Minibinder design against an AraC family ligand binding domain-containing protein

The target is an AraC family ligand binding domain-containing protein from an unclassified Hymenobacter.

Target sequence: MKLQFEPIHPTADSSFTLLHYTQVSKADLLWHYHPEYELVYIPRGHGRRHIGQHISRFEDGELVLIGPDLPHLTFSYGQPVGTPFEEIVVQLRGDFLGPDFWERSEMVAIRQLLARSHEGLSFGAATRQAVGPLLRQLLTAPPFARLLLLLQALQQLAQAAPTPDCQPLHAAPGGRASVARNSSA

Starting binder: SKEDLFQSYAYKHLKEERKDLTQEEINVIVQVVPNQFEIHYGIKSLDEIDFTADDVKNFIDANVQ

Predicted complex (target, then binder):
């Protein structure tokens, strides 16, 4: 399957992209990457996640943070169109609210979270219970409230990140391989 | 092709050793895993390296949970 660049377009009247799916739909970009951070919440659904080199099962409550340019598969891929599957997706640029926003002293925990997101961060039950309701509230909140809810969600993730409730999925390659490069050119 | 060979090794290994996986799950893994392997080794194509069935097996065992 070919890796494809996905161009991301902002949601109207928002500094970030918010997507909501309530069933499996036909996707044009299946195995893809983009420069935006991606926060995925799946309150209802199951399948396999492919994030960088990592492959595992997910189930109801899935909460993952995917860093810039980390390849990932559409979470509903391989299921029949119309299958019940709820997914809330937040996508934001690294220059979200300006190039220096994450450098503010109040943002140190979120900056550290975002720096680790290249590993594909999976969050457990305690974090899902705290963050899931905030992400659901985004769907009906007016623009200013959406911004505050997102920052609150990111801070909760940042507080969970150094704990056992956060696990990296994609291990950075150690440079170790038994596989020889083809040198016969 | 080397991609077809990789997928053949992956399919055989998954069918033999991963009876917990459905046929649909195996088909999806086999479709995506060649490029995941390329990303791991920092290559653009499987033609850039020589790989064995054991290399494919070890990659799957390390990365498919």
């Amino acid at each position: 399957m070919k890796l494809q660049f996905e161009p991301i377009h902002p949601t109207a009247d928002s500094s970030f992209t918010l997507l909501h799916y309530t069933q499996v739909s036909k996707a044009d970009l299946l195995w893809h990457y983009h420069p935006e951070y991606e926060l995925v919440y799946i309150p209802r659904g199951h399948g396999r996640r492919h994030i960088g080199q990592h492959i595992s099962r997910f189930e109801d409550g899935e909460l993952v943070l995917i860093g810039p340019d980390l390849p990932h598969l559409t979470f509903s891929y391989g299921q029949p169109v119309g299958t019940p599957f709820e997914e809330i997706v937040v996508q934001l640029r690294g220059d979200f609210l300006g190039p220096d926003f994450w450098e503010r002293s109040e943002m140190v925990a979120i900056r550290q979270l975002l720096a680790r997101s290249h590993e594909g961060l999976s969050f457990g039950a305690a974090t899902r219970q705290a963050v899931g309701p905030l992400l659901r509230q985004l769907l009906t909140a007016p623009p200013f409230a959406r911004l505050l809810l997102l920052l609150q969600a990111l801070q909760q993730l940042a507080q969970a990140a150094p704990t056992p409730d956060c696990q990296p999925l994609h291990a950075a390659p150690g440079g170790r391989a038994s596989v020889a490069r083809n040198s016969s050119a | 092709s080397k991609e077809d060979l990789f997928q053949s090794y992956a399919y055989k290994h998954l069918k033999e050793e991963r009876k917990d996986l459905t046929q649909e799950e195996i088909n999806v893994i086999v479709q995506v895993v060649p490029n995941q392997f390329e990303i791991h080794y920092g290559i653009k194509s499987l033609d850039e390296i020589d790989f064995t069935a054991d290399d494919v097996k070890n990659f799957i065992d390390a990365n498919v949970q």

All structures and binding effects here are computed rather than measured, so experiments might disagree.

1. Binder E25, in helix 2, lies against target R48 and forms salt bridges with target R48 and R57. What does E25R do? Result: The change is predicted to be strongly deleterious, and the starting design remains the running best. No reliable binding pose emerges, probably because an attraction to two arginines becomes a repulsion.

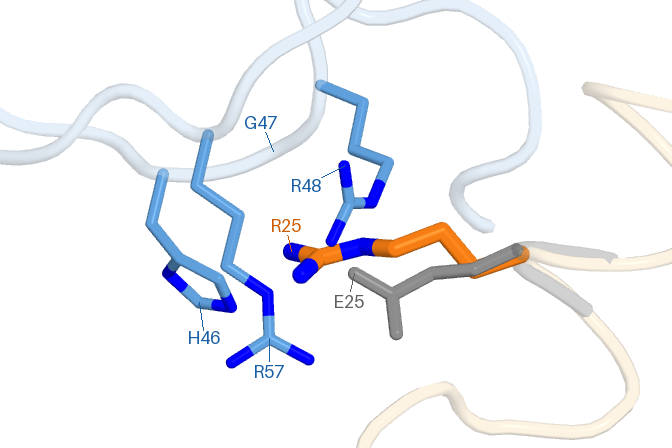
E25R overlaid on the earlier pose near target R48 and R57, with the old side chain gray, the new one orange and target residues blue. Only one of the repeated predictions is pictured each time, with dashes for its possible hydrogen bonds; the text follows the consensus of the predictions, so the two can differ.

2. In a binder loop, E48 shares a backbone hydrogen bond with target N182, and I49 touches target V179 and R181. What if both change along with the salt-bridging E25, in E25Q/E48Q/I49R? Result: This design is predicted to be strongly deleterious and cannot be placed with confidence. Losing the negative charge at position 25 would fit design 1, but the loop changes may also matter.

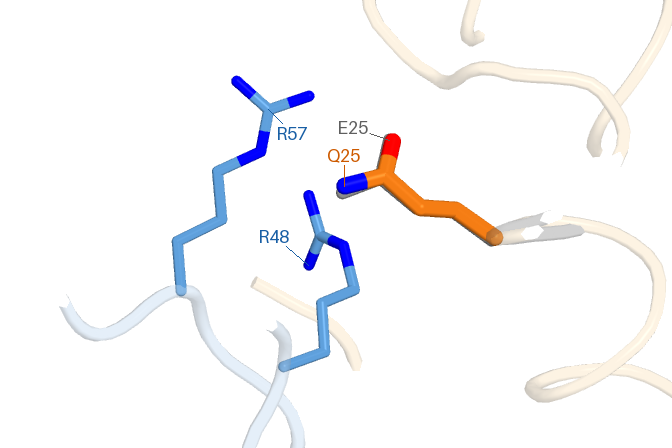
E25Q overlaid on the earlier pose near target R48 and R57.

3. Binder N63, in helix 3, touches and hydrogen-bonds to target Q53 and pairs backbones with target I55. How does N63D fare? Result: It is predicted to be neutral and is not kept. The backbone bond survives, and a salt bridge to target R176 replaces the Q53 contacts, apparently an even trade.

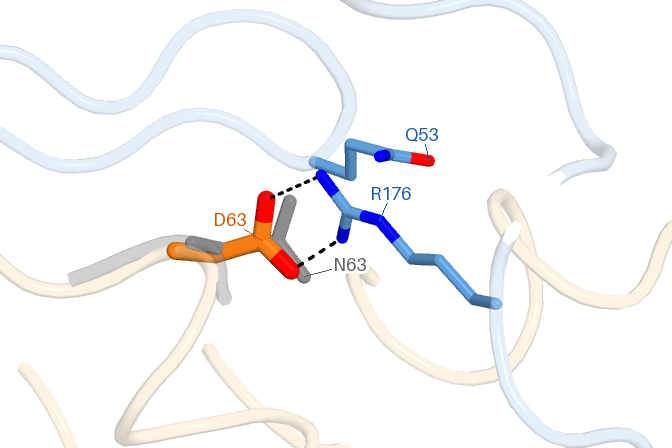
N63D with target Q53 and R176.

4. Binder E24, in helix 2, only grazes target G78. What follows from E24I? Result: The change is predicted to be beneficial, and this design becomes the running best. Isoleucine settles against G78, suggesting that a nonpolar side chain covers this target loop better than a carboxylate, which prefers water.

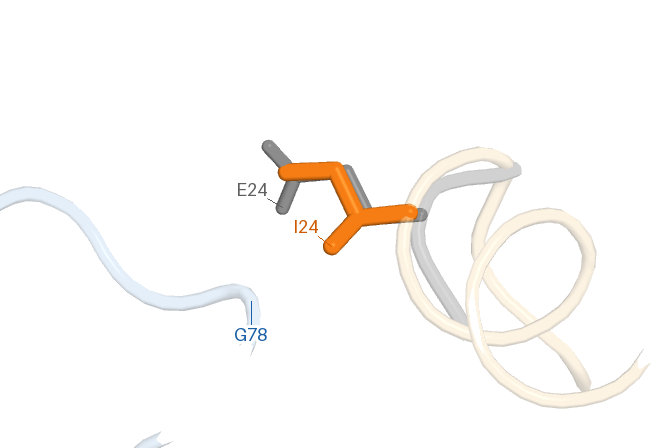
E24I with target G78.

5. Binder N35, in helix 2, rests on target W31 and hydrogen-bonds to it. What is the effect of N35S? Result: Serine is predicted to be deleterious, although it keeps both interactions. Elsewhere, binder I29 loses target R48 and H50, and binder Q31 loses its bond to target Y77, while new contacts form with target R48 and L29. These exchanges offer no clear explanation.

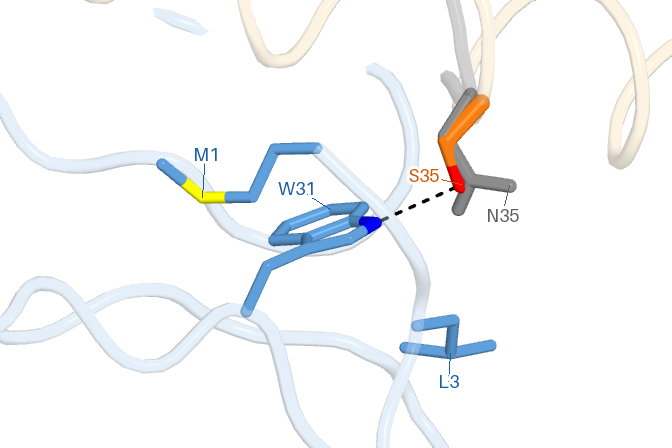
N35S with target M1, L3 and W31.

6. Binder E3 in helix 1 brushes target M1. Binder F37 in helix 2 grazes target V179, which binder D55 in helix 3 contacts more fully. What does E3D/F37M/D55R do? Result: The combination is predicted to be neutral and is set aside. None of the new residues holds a steady contact, and the pose shifts. Gains at target G52 and I55 may offset losses at Q53 and V179.

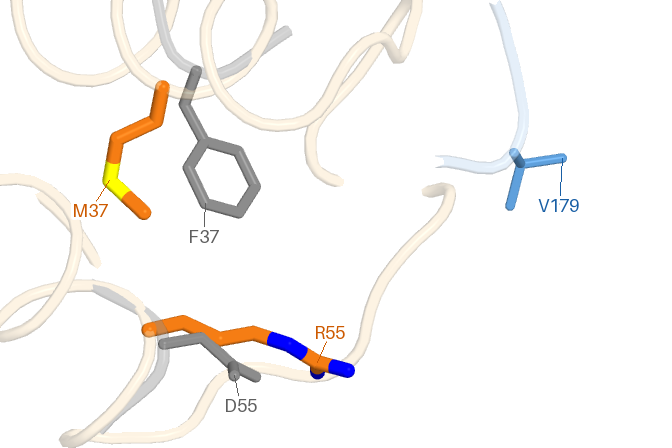
D55R and F37M with target V179.

7. Binder I29, in helix 2, sits against target R48, H50 and I55. In the binder's loops, I49 touches target V179 and V64 touches target I55. How does I29D/I49T/V64W compare with the running best? Result: It is predicted to be strongly deleterious, with no dependable pose. Burying a charge at position 29 or crowding position 64 could be responsible, but no change is tested alone.

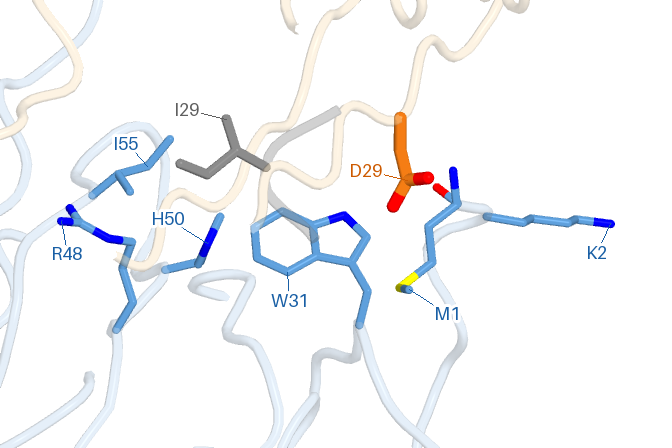
I29D overlaid on the earlier pose near target R48, H50 and I55.

8. Binder I39, in helix 2, leans on target P71. What happens with I39L? Result: Leucine is predicted to be deleterious. It still touches P71, but other contacts rearrange as in design 5. Isoleucine branches closer to the backbone, and that shape may seat the helix better.

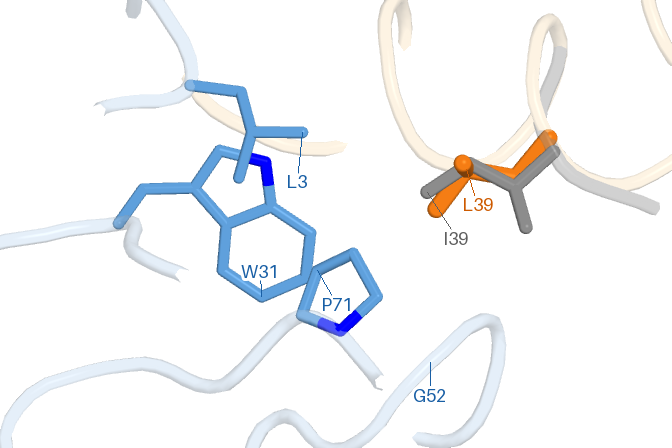
I39L with target L3, W31, G52 and P71.

9. Binder F37 makes only glancing contact with target V179. What does F37Y do? Result: The added hydroxyl is predicted to be neutral, and phenylalanine stays. Tyrosine finds no lasting contact, and binder residues 47 to 49 lose contacts with target N182 and V179, which suggests that those contribute little.

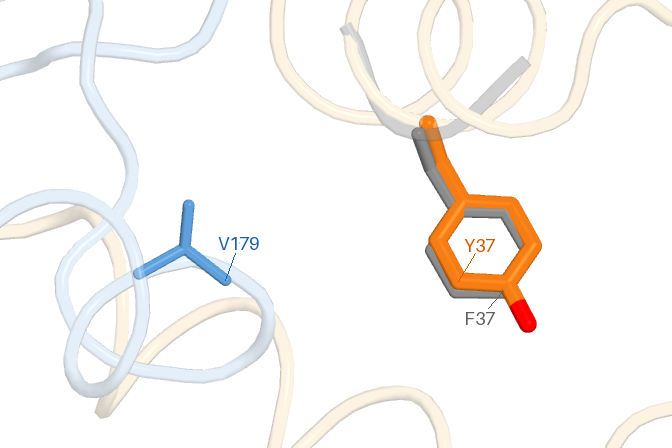
F37Y with target V179.

10. In helix 2, binder Q31 pairs backbones with target M1 and hydrogen-bonds to target Y77. Binder Q36 touches target W31 and I55 and hydrogen-bonds to target H50 and the G52 backbone. Binder N63 engages target Q53 and I55. What comes of Q31E/Q36M/N63R? Result: Together the changes are predicted to be beneficial, and all three join E24I in the running best. E31 keeps the backbone bond and lies against M1, but loses Y77. M36 fits against W31, Q53 and I55, with a backbone bond to Q53. R63 retains the asparagine's contacts and reaches target A171, while binder A62 pairs backbones with target A172. Methionine may suit its largely nonpolar neighbours and arginine may add reach, but the credit cannot be divided.

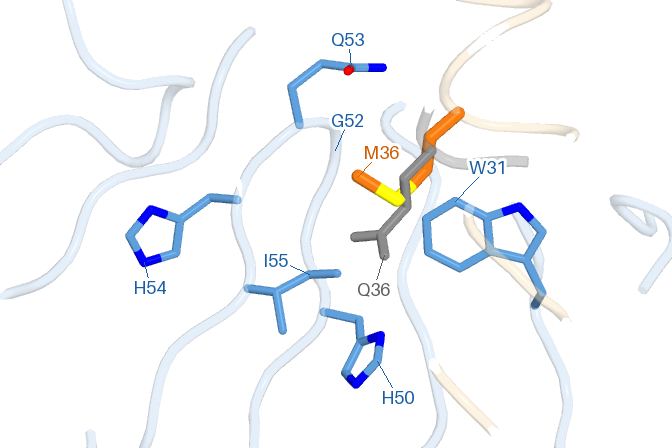
Q36M with target W31, H50, G52, Q53, H54 and I55.

11. Binder D20, in a loop, skims target R48, binder N35 bonds to target W31, and binder N58 in helix 3 has no steady target partner. What is expected of D20Q/N35W/N58F? Result: The set is predicted to be strongly deleterious, leaving the pose uncertain. Tryptophan may be too bulky beside W31, though the other changes could contribute.

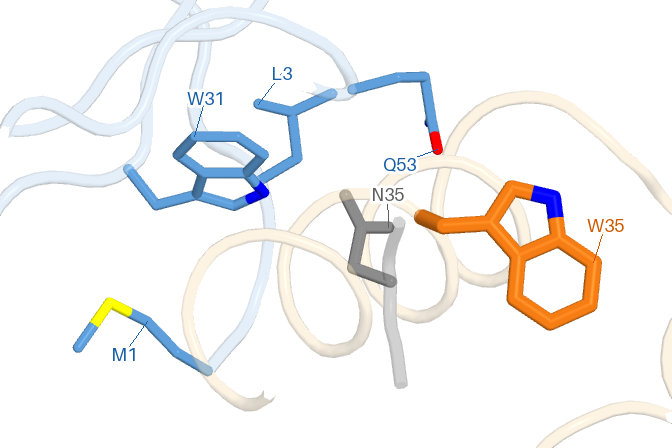
N35W overlaid on the earlier pose near target M1, L3, W31 and Q53.

12. Binder R63 hydrogen-bonds to target Q53, touches Q53 and A171, and pairs backbones with target I55. How does R63D fare? Result: Here aspartate is predicted to be strongly deleterious. It keeps the backbone bond and again forms a salt bridge with target R176, but loses A171 and the hydrogen bond to Q53. Binder M36 also loses its bond to Q53. Since aspartate matches asparagine in design 3, arginine probably supplies something both lack, although the surrounding sequence differs.

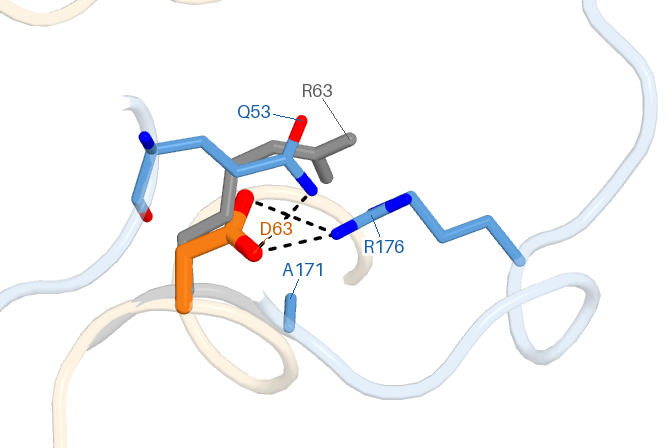
R63D with target Q53, A171 and R176.

13. Binder V32, in helix 2, nestles against target M1 and W31. What does V32I do? Result: The change is predicted to be neutral and is not adopted. Isoleucine also reaches target L73, but binder N35 no longer rests on W31, perhaps cancelling the gain.

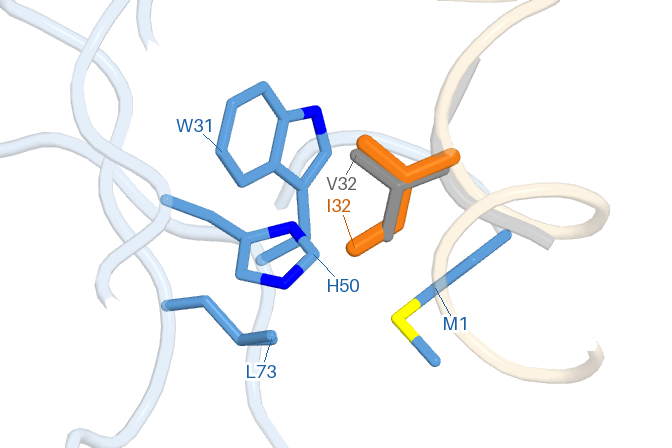
V32I with target M1, W31, H50 and L73.

14. Binder Y41, in helix 2, lies against target V179. What is the effect of Y41T? Result: Threonine is predicted to be neutral, so the running best stands. The smaller residue has no steady target contact, again suggesting that contact with V179 adds little.

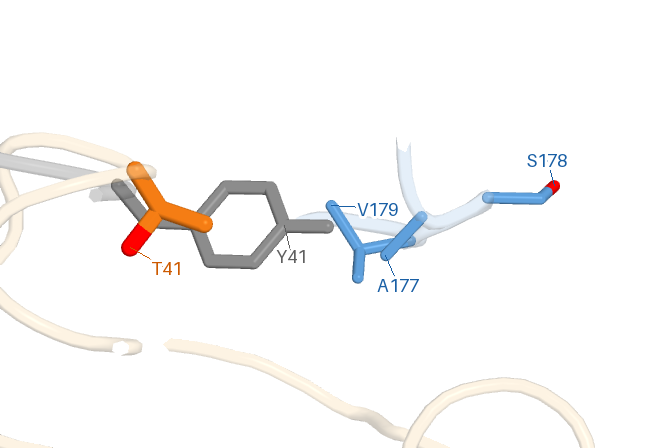
Y41T with target A177, S178 and V179.

15. Binder V32 still touches target M1 and W31. What about V32M? Result: Methionine is predicted to be deleterious. It adds contacts with target H50 and L73, but packing is lost between binder I24 and target Y77, and between binder N35 and target W31. The longer side chain may nudge the helix out of place.

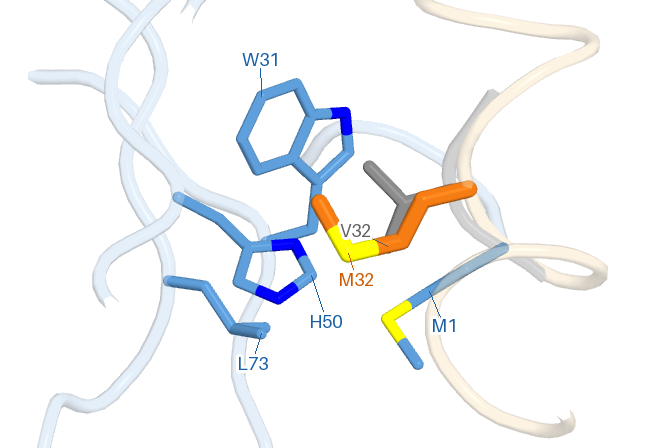
V32M with target M1, W31, H50 and L73.

16. In the binder's loops, L21 rests on target R48, and E48 brushes target N182 and S184. Binder N35 bonds to target W31. What does L21Y/N35Y/E48T do? Result: This design is predicted to be strongly deleterious. Y21 stays on R48 and T48 pairs backbones with N182, but Y35 leaves W31 for target M1 and K2. Bulk at position 35 is a plausible cause, as in design 11, though neither design isolates it.

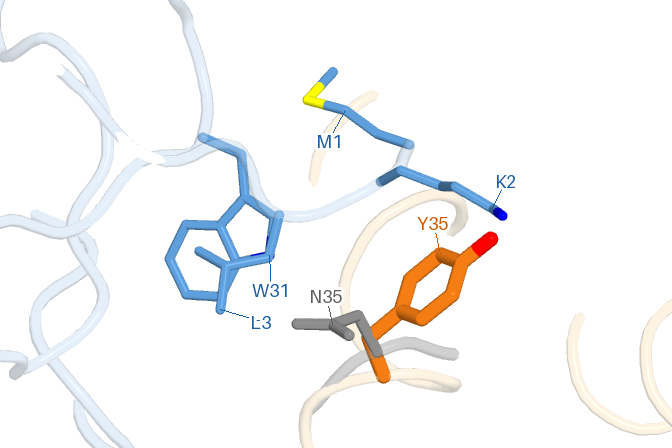
N35Y with target M1, K2, L3 and W31.

17. Binder A62, in helix 3, shares a backbone hydrogen bond with target A172. What follows from A62Y? Result: It is predicted to be neutral and is not carried forward. Tyrosine keeps the bond and spreads over target A172, G174 and G175. This stretch may be too flexible to reward extra contact.

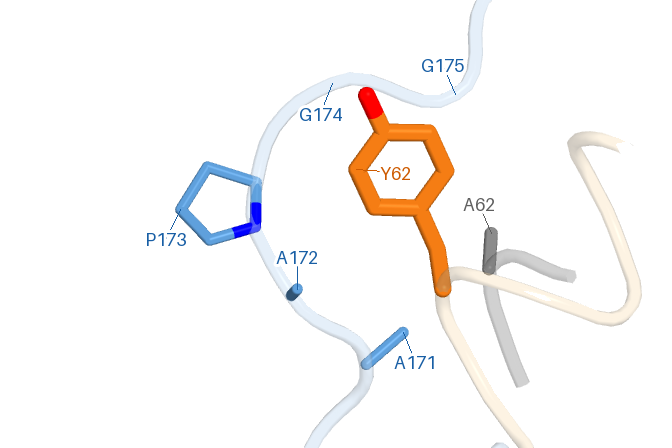
A62Y with target A171, A172, P173, G174 and G175.

The best overall is design 10, which carries E24I/Q31E/Q36M/N63R. Relative to the start, these changes are predicted to be strongly beneficial, and the interface is modelled with confidence.

Final binder: SKEDLFQSYAYKHLKEERKDLTQIEINVIVEVVPNMFEIHYGIKSLDEIDFTADDVKNFIDARVQ

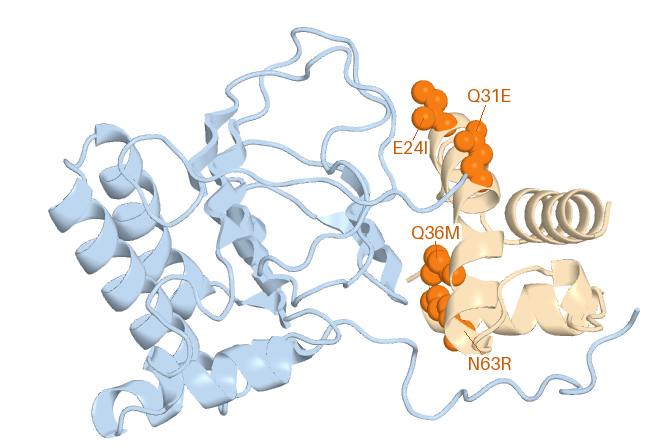
The final complex, with the target pale blue, the binder pale orange and the side chains changed by E24I/Q31E/Q36M/N63R as orange spheres.

The predictions favor an interface carried by binder helix 2 and the end of helix 3. Along helix 2, they favor nonpolar I24 against target Y77 and G78, an acid at position 25 facing target R48, and valine or isoleucine at 32 against target M1 and W31. They also prefer asparagine at 35 beside target W31, and isoleucine at 39 on target P71. Binder E31, M36 and R63 are favored as a group, with the last two gathered around target Q53 and I55. Binder positions 37, 41 and 62 appear more tolerant.

The predictions disfavor arginine at binder position 25, methionine at 32, serine at 35, leucine at 39 and aspartate in place of R63. Less certainly, because these appear only alongside other changes, they argue against an acid at 29 and large aromatic side chains at 35.